Interviewer: The target is a DUF6894 domain-containing protein from Lichenibacterium.

Target sequence: MPRYFFHRTDGDFDPDREGTELPNLNAARLEAIRYAAETVKDSPDQIWSSTPFRIEVSDDTGMLLSTVIILEIEAPAARGLRGSQVPDFAGR

Starting binder sequence: SFDSLSPKDKKKATILKLKIELQQNVINKLGAVYKSVEASLIKAINAKDGKSKKTKEANAQHKRDLMALATRLMTAAATKKTAFQIEYAKVM

Backbone model:
């Protein structure tokens, strides 16, 4: 089975050096979506980083095959409701 | 001025201002995506990492396509923002 690599960018770059054997590209695309969802589920406040969260899928030659980006966009109406300890959308 | 508007027109102006600001927040988030991918593209161009010419060209094109998508979505948001600004001016 081909080996796919799932690199994370979320303020820092976290390359996947191990990789995962999956049957085809569509399986790797679904795995990237699952990985992004699981990563955000475990630490959802990382979406507020100034660097947008993304997962990049590559093959064993380093060719990029897919990118998953997750964005949260605060509506301005919510700004007065954030409380004193929550950063605005432009900061942490 | 806002204070001289009827109560109905005050509500309309307030809603329009929130719609304008939401579109600006969309533009800002997509701008951050554009800049993050652009930085990655520049880093890849300067890298001496052993990737083939074919892989480097494909990766650059993928990153340019992500930047183009961000630009298209920013343009759509800017069009909506402008339409709301015109309506806001009619109320004021």
């Amino acid at each position: 089975m081909p080996r796919y690599f799932f690199h994370r960018t979320d303020g820092d770059f976290d390359p996947d050096r191990e990789g995962t054997e999956l049957p085809n590209l569509n399986a790797a695309r679904l795995e990237a979506i699952r990985y992004a969802a699981e990563t955000v589920k475990d630490s959802p406040d990382q979406i507020w980083s100034s660097t947008p969260f993304r997962i990049e899928v590559s093959d064993d030659t380093g060719m990029l095959l897919s990118t998953v980006i997750i964005l949260e966009i605060e509506a301005p109406a919510a700004r007065g409701l954030r409380g004193s300890q929550v950063p605005d959308f432009a900061g942490r | 001025s806002f204070d001289s508007l009827s109560p109905k027109d005050k509500k309309k102006a307030t809603i329009l201002k929130l719609k304008i600001e939401l579109q600006q927040n969309v533009i800002n988030k997509l701008g951050a995506v554009y800049k993050s991918v652009e930085a990655s593209l520049i880093k890849a161009i300067n890298a001496k990492d052993g990737k083939s010419k074919k892989t480097k060209e494909a990766n650059a094109q993928h990153k340019r396509d992500l930047m183009a998508l961000a630009t298209r979505l920013m343009t759509a948001a800017a069009t909506k923002k402008t339409a709301f600004q015109i309506e806001y001016a009619k109320v004021m």

Designer: Every structure and outcome here is a computed prediction, unconfirmed by experiment.

Interviewer: Could the binder mutation Lys63→Tyr give a tighter hold on the target?

Designer: Yes, a far tighter predicted hold. On helix 2, lysine only grazes the target's Glu56 and Leu64. Tyrosine rests against both and hydrogen-bonds to Glu56, so a ring with a polar tip seems to suit this mixed patch. The binder's Ser36, Val37 and Ser40 also gain contacts with target Arg54. This variant becomes the incumbent, the design that further mutations build on.

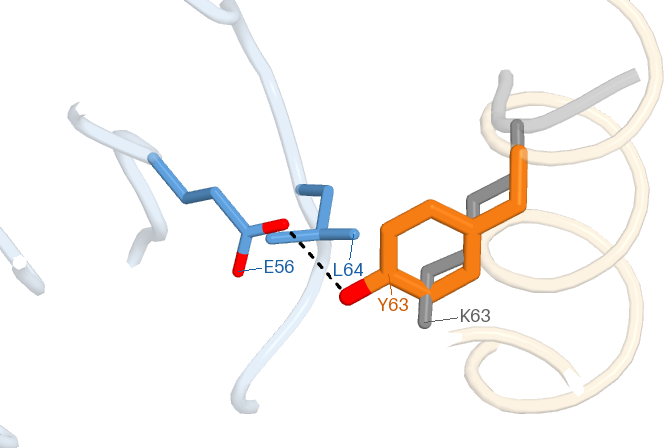
Lys63→Tyr beside target Glu56 and Leu64, with the old side chain gray, the new one orange and target residues blue. The close-ups each come from a single predicted structure, whose polar contacts are dashed; the description keeps to bonds found in a majority of the models.

Interviewer: How does Asn25→Arg/Val33→Leu compare with the incumbent?

Designer: It probably outperforms it, and both helix 1 mutations are carried forward. Arg25 keeps the hydrogen bond to target Glu74's backbone, adds a salt bridge to its side chain and touches Pro76, though it nears the target's positive Arg79. Leu33 trades target Leu71 for Arg54 while retaining Pro52 and Ile69. Either mutation could account for the gain.

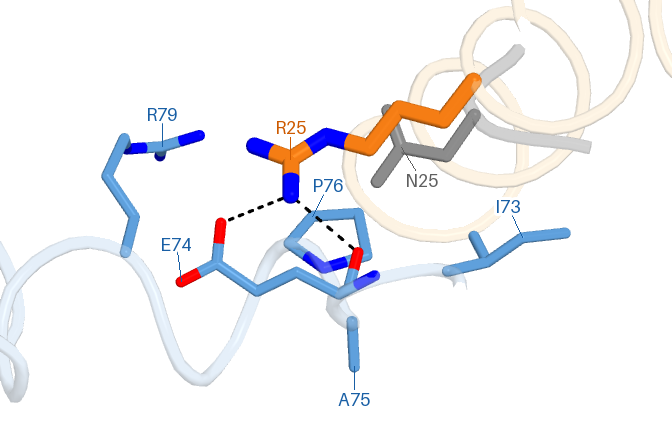
Asn25→Arg with target Ile73, Glu74, Ala75, Pro76 and Arg79.

Interviewer: Claim: Leu22→Phe makes a better binder. Agree or disagree?

Designer: Disagree; it's predicted to be about equal, so the incumbent stays. This helix 1 leucine lies against target Pro76. Phenylalanine also reaches Ile73, without apparent benefit.

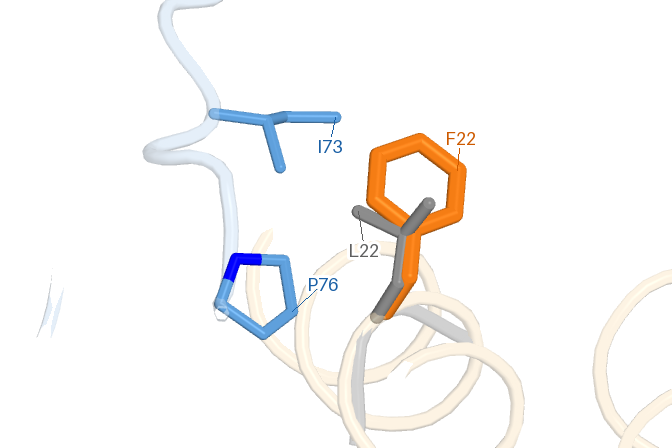
Leu22→Phe with target Ile73 and Pro76.

Interviewer: Could Glu21→Ile/Thr55→Met tighten the hold?

Designer: No, the modelled hold is far looser. On helix 1, Ile21 still meets target Pro76 but loses glutamate's salt bridge to Arg79. On helix 2, Met55 extends the contact with target Met63 to Thr61 and Gly62. The lost charge pair is a plausible cause, though this trial cannot separate the mutations.

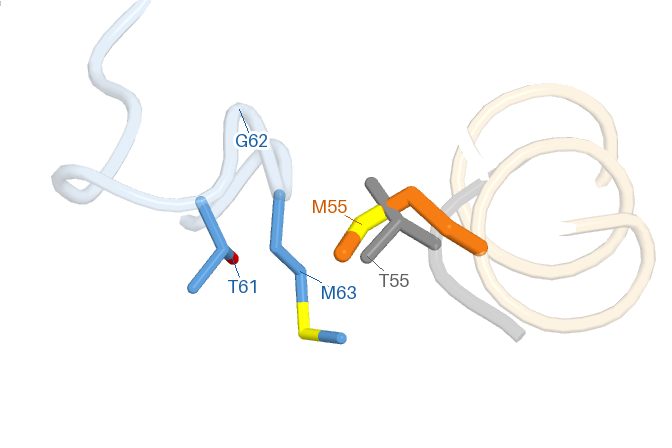
Thr55→Met with target Thr61, Gly62 and Met63.

Interviewer: Evaluate Leu33→Phe against the incumbent.

Designer: It probably underperforms. Phenylalanine keeps the target's Pro52 and Ile69 but loses Arg54. A rigid ring may fit this spot less well than branched leucine.

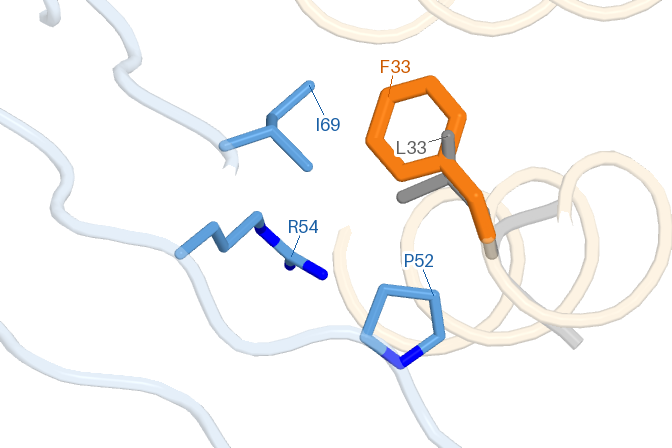
Leu33→Phe with target Pro52, Arg54 and Ile69.

Interviewer: Suppose I claim Pro7→Lys improves binding.

Designer: I disagree; predicted binding is about equal. Neither residue makes a lasting target contact from this early part of helix 1, and proline stays.

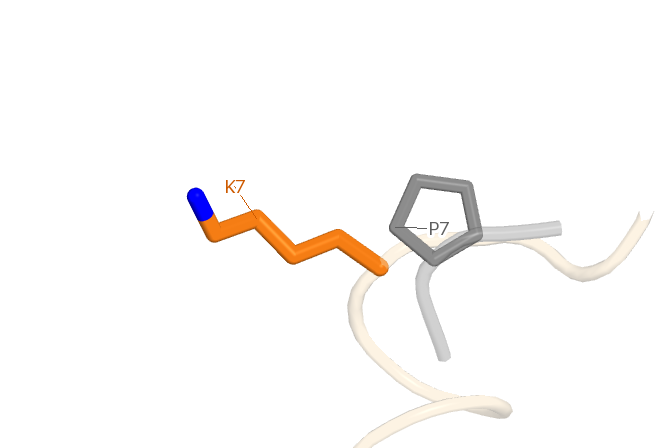
Pro7→Lys, with no target residue near enough to draw.

Interviewer: Could Asn59→Met/His62→Ser give a firmer grip?

Designer: No, a much weaker one is expected. On helix 2, Asn59 hydrogen-bonds to the backbone of target Gly62 and Leu64, while His62 bonds to target Thr67 and leans on Leu64. Methionine cannot replace the amide's bonds and serine may be too short, but the variant cannot be placed reliably on the target, so its contacts are unknown.

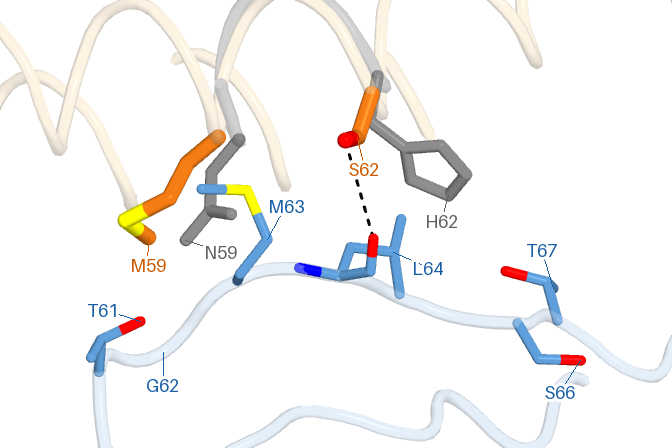
Asn59→Met/His62→Ser near target Gly62, Leu64, Ser66 and Thr67.

Interviewer: How does Lys29→Leu/Leu66→Gln measure up?

Designer: It probably falls far below the incumbent. On helix 1, Lys29 hydrogen-bonds to the backbone of target Ser49 and Glu72; leucine substitutes nonpolar contact with Leu71 and Ile73. On helix 2, Gln66 touches target Thr67 as leucine does. The lost bonds may matter, but either mutation could contribute.

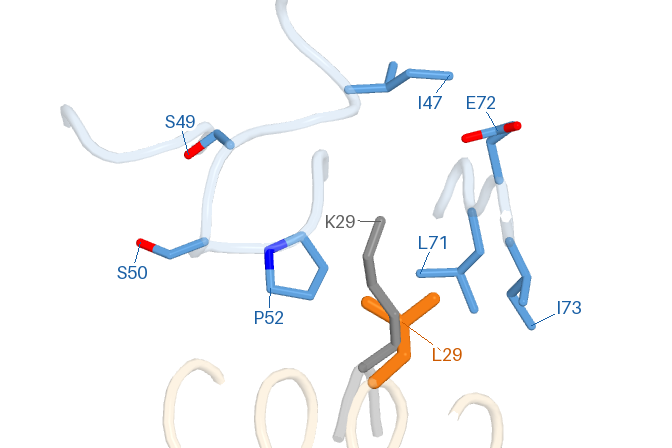
Lys29→Leu near target Ser49, Leu71, Glu72 and Ile73.

Interviewer: Claim: Lys29→Trp beats the incumbent. Agree?

Designer: Disagree; it's predicted to bind far worse. Tryptophan covers target Pro52, Leu71 and Ile73 but forfeits the backbone bonds, and binder Leu33 loses target Arg54. Together with the previous trial, this suggests that greasy contact cannot replace lysine's amine here.

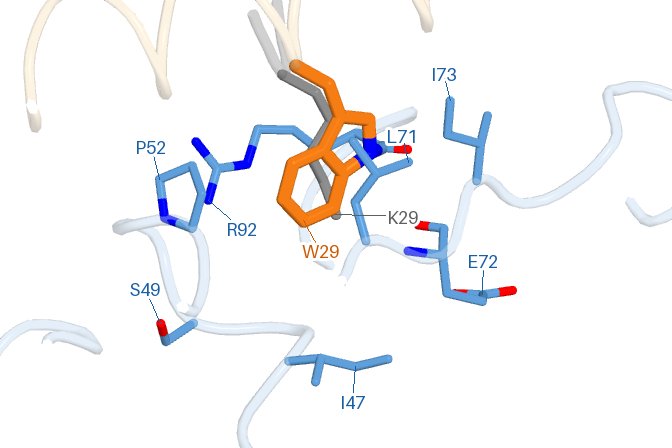
Lys29→Trp near target Ser49, Pro52, Leu71, Glu72 and Ile73.

Interviewer: Could Asn59→Tyr strengthen the hold?

Designer: No, the computed hold is far looser. Tyrosine lies along target Gly62, Met63 and Leu64 and keeps the backbone bond to Gly62, but drops the one to Leu64. Binder Lys51 also loses target Gly62. Asparagine's compact amide, both donor and acceptor, probably matches this backbone better.

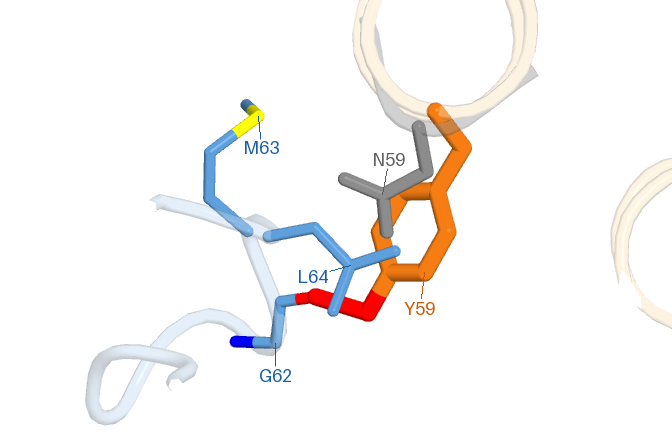
Asn59→Tyr with target Gly62, Met63 and Leu64.

Interviewer: Evaluate Leu22→Met.

Designer: It probably matches the incumbent, which stays. Like phenylalanine, methionine adds target Ile73 to the existing Pro76 contact. The position seems to tolerate different hydrophobic side chains without rewarding extra reach.

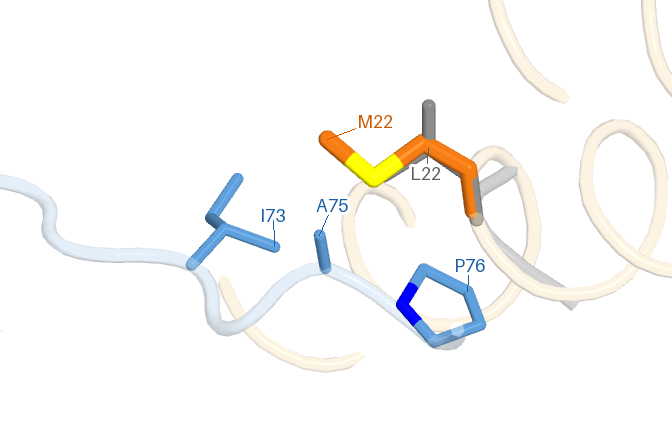
Leu22→Met with target Ile73, Ala75 and Pro76.

Interviewer: Would you agree that Lys11→Trp/Leu18→Val binds better?

Designer: No, it's predicted to bind worse. Both sit on helix 1, where position 11 makes no consistent target contact either way. Leu18 touches target Pro76 and Ala77, while the shorter valine reaches only Pro76. That may explain the decline, though an effect of the tryptophan cannot be excluded.

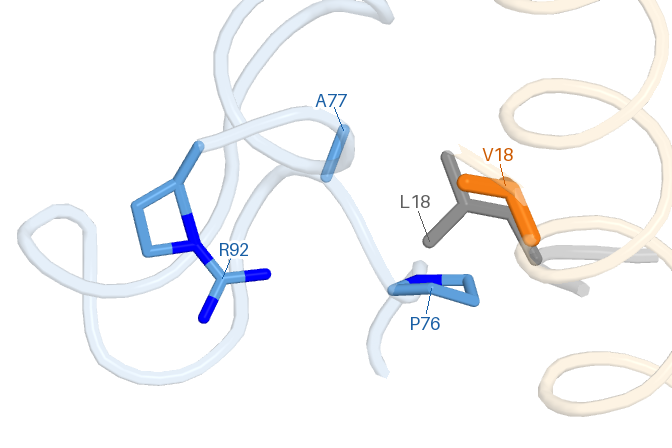
Leu18→Val with target Pro76, Ala77 and Arg92.

Interviewer: Could Glu21→Trp/Ala32→Ser hold the target more tightly?

Designer: No, far more loosely in the prediction. Trp21 meets target Glu74, Pro76 and Arg79 without the salt bridge, and binder Arg25 loses its links to Glu74 and Pro76. Further along helix 1, Ser32 turns a glancing contact into a hydrogen bond with target Ser50's backbone, and contacts with target Phe89 appear elsewhere. These gains apparently fail to offset the lost charge pairs, though neither mutation is isolated.

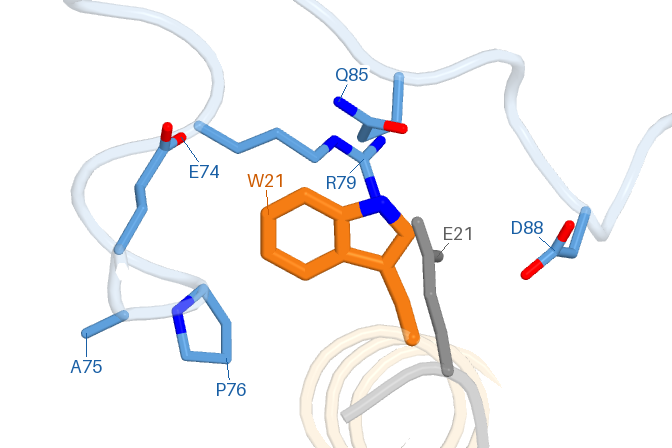
Glu21→Trp near target Glu74, Pro76 and Arg79.

Interviewer: How does His62→Phe compare with the incumbent?

Designer: It probably underperforms. Phenylalanine sits against target Leu64, Ser66 and Thr67 but cannot make histidine's hydrogen bond to Thr67. Binder Leu33 and Val37 also lose contacts. A polar ring seems preferable.

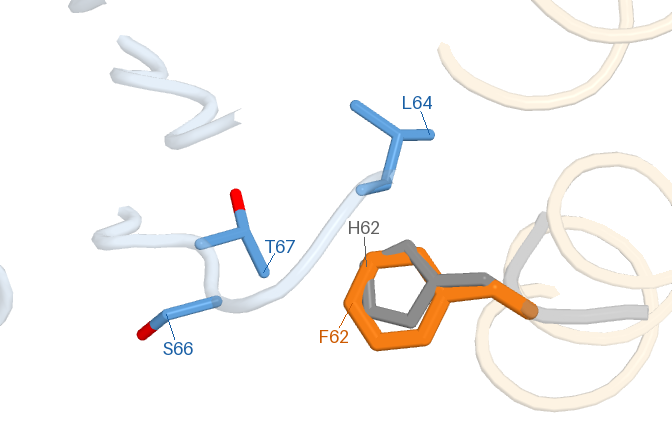
His62→Phe with target Leu64, Ser66 and Thr67.

Interviewer: Claim: Leu66→Phe is the better binder. Your view?

Designer: Disagree; predicted binding is far worse. Leucine touches target Thr67, and phenylalanine adds Arg54 and Ile69. The contacts don't explain the drop, although crowding is conceivable.

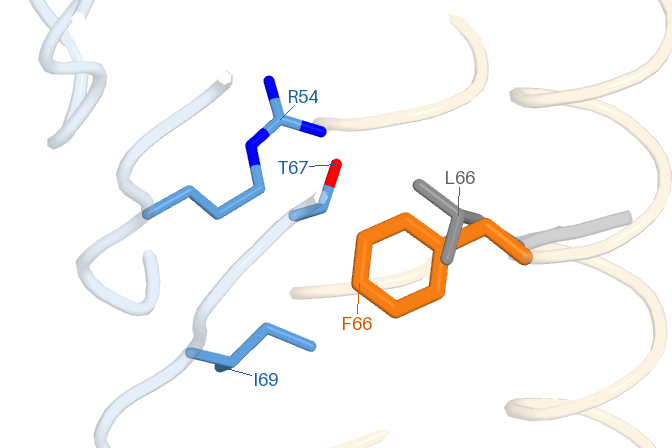
Leu66→Phe with target Arg54, Thr67 and Ile69.

Interviewer: Could Glu21→Ile/Val37→Glu tighten the grip?

Designer: No, the expected grip is much looser. Ile21 again gives up the salt bridge to target Arg79. On helix 1, Glu37 keeps valine's contact with target Arg54 and adds a salt bridge, but approaches the target's negative Glu56. The lost bridge, repulsion or both could be responsible.

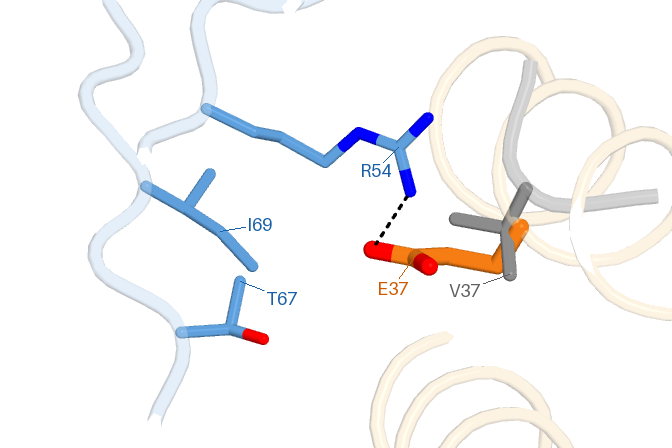
Val37→Glu with target Arg54, Thr67 and Ile69.

Interviewer: Evaluate Tyr63→Leu against the incumbent.

Designer: It probably underperforms by a wide margin. Leucine retains target Leu64 but neither touches nor bonds to Glu56, and binder Leu33 and Val37 lose target Arg54. Hydrophobicity alone seems insufficient here.

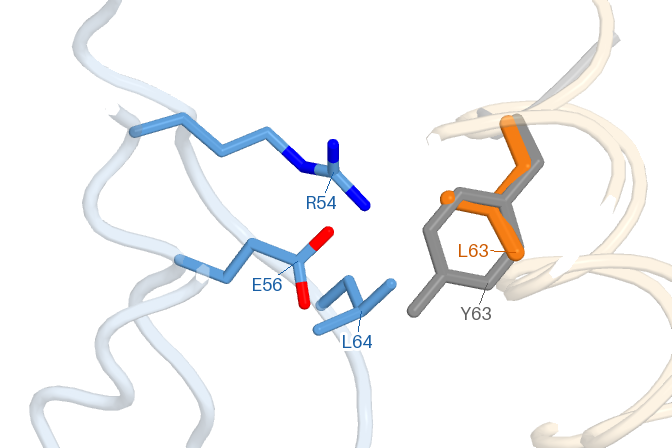
Tyr63→Leu with target Arg54, Glu56 and Leu64.

Interviewer: Claim: Leu30→Met/His62→Phe improves on the incumbent. Agree or disagree?

Designer: Disagree; modelled binding is worse. Position 30 on helix 1 only brushes target Leu71 with either side chain, and Phe62 again loses the bond to target Thr67. The result resembles His62→Phe alone, so methionine offers no evident rescue.

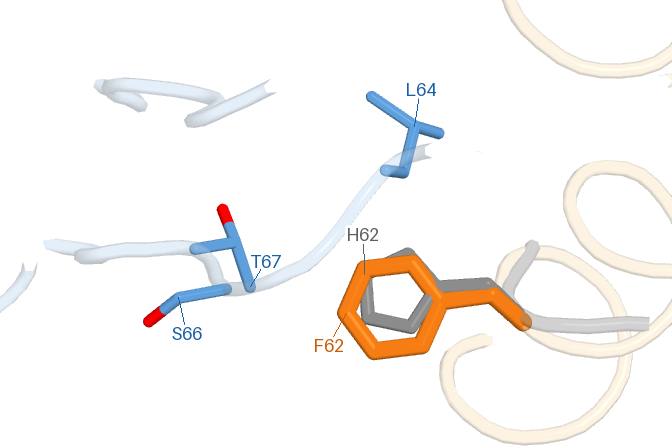
His62→Phe beside target Leu64, Ser66 and Thr67.

Interviewer: Which design is best overall?

Designer: The one carrying Asn25→Arg/Val33→Leu/Lys63→Tyr. It is predicted to bind far better than the start, with a confidently modelled interface.

Final binder sequence: SFDSLSPKDKKKATILKLKIELQQRVINKLGALYKSVEASLIKAINAKDGKSKKTKEANAQHYRDLMALATRLMTAAATKKTAFQIEYAKVM

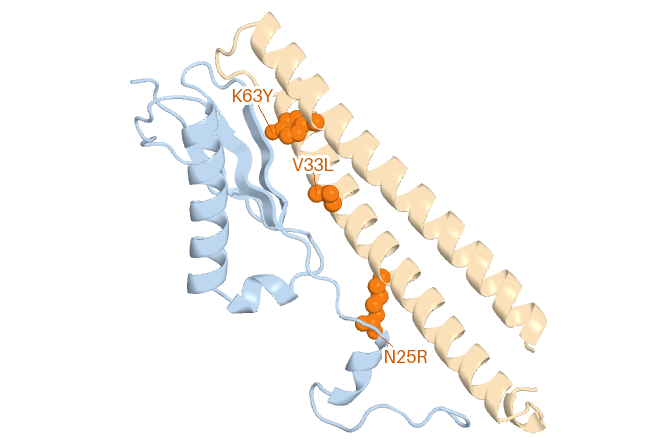
The final complex, with the target pale blue, the binder pale orange and side chains that differ from the start as orange spheres.

Interviewer: What does this target want from a binder?

Designer: The predictions favor well-placed polar groups supported by moderately sized hydrophobic residues. On the binder's helix 2, that means Tyr63 bonding to target Glu56, Asn59 to the backbone of target Gly62 and Leu64, and His62 to target Thr67. On helix 1, it means Lys29 reaching the backbone of target Ser49 and Glu72. An acidic residue at 21 facing target Arg79 and a basic one at 25 facing target Glu74 also look favorable, as does leucine at 18, though that evidence comes from paired mutations.

The predictions prefer leucine to phenylalanine at binder positions 33 and 66, while 7 and 22 tolerate the substitutions tried. Above all, they argue against trading a hydrogen bond or salt bridge for hydrophobic bulk, even when the larger side chain touches more of the target.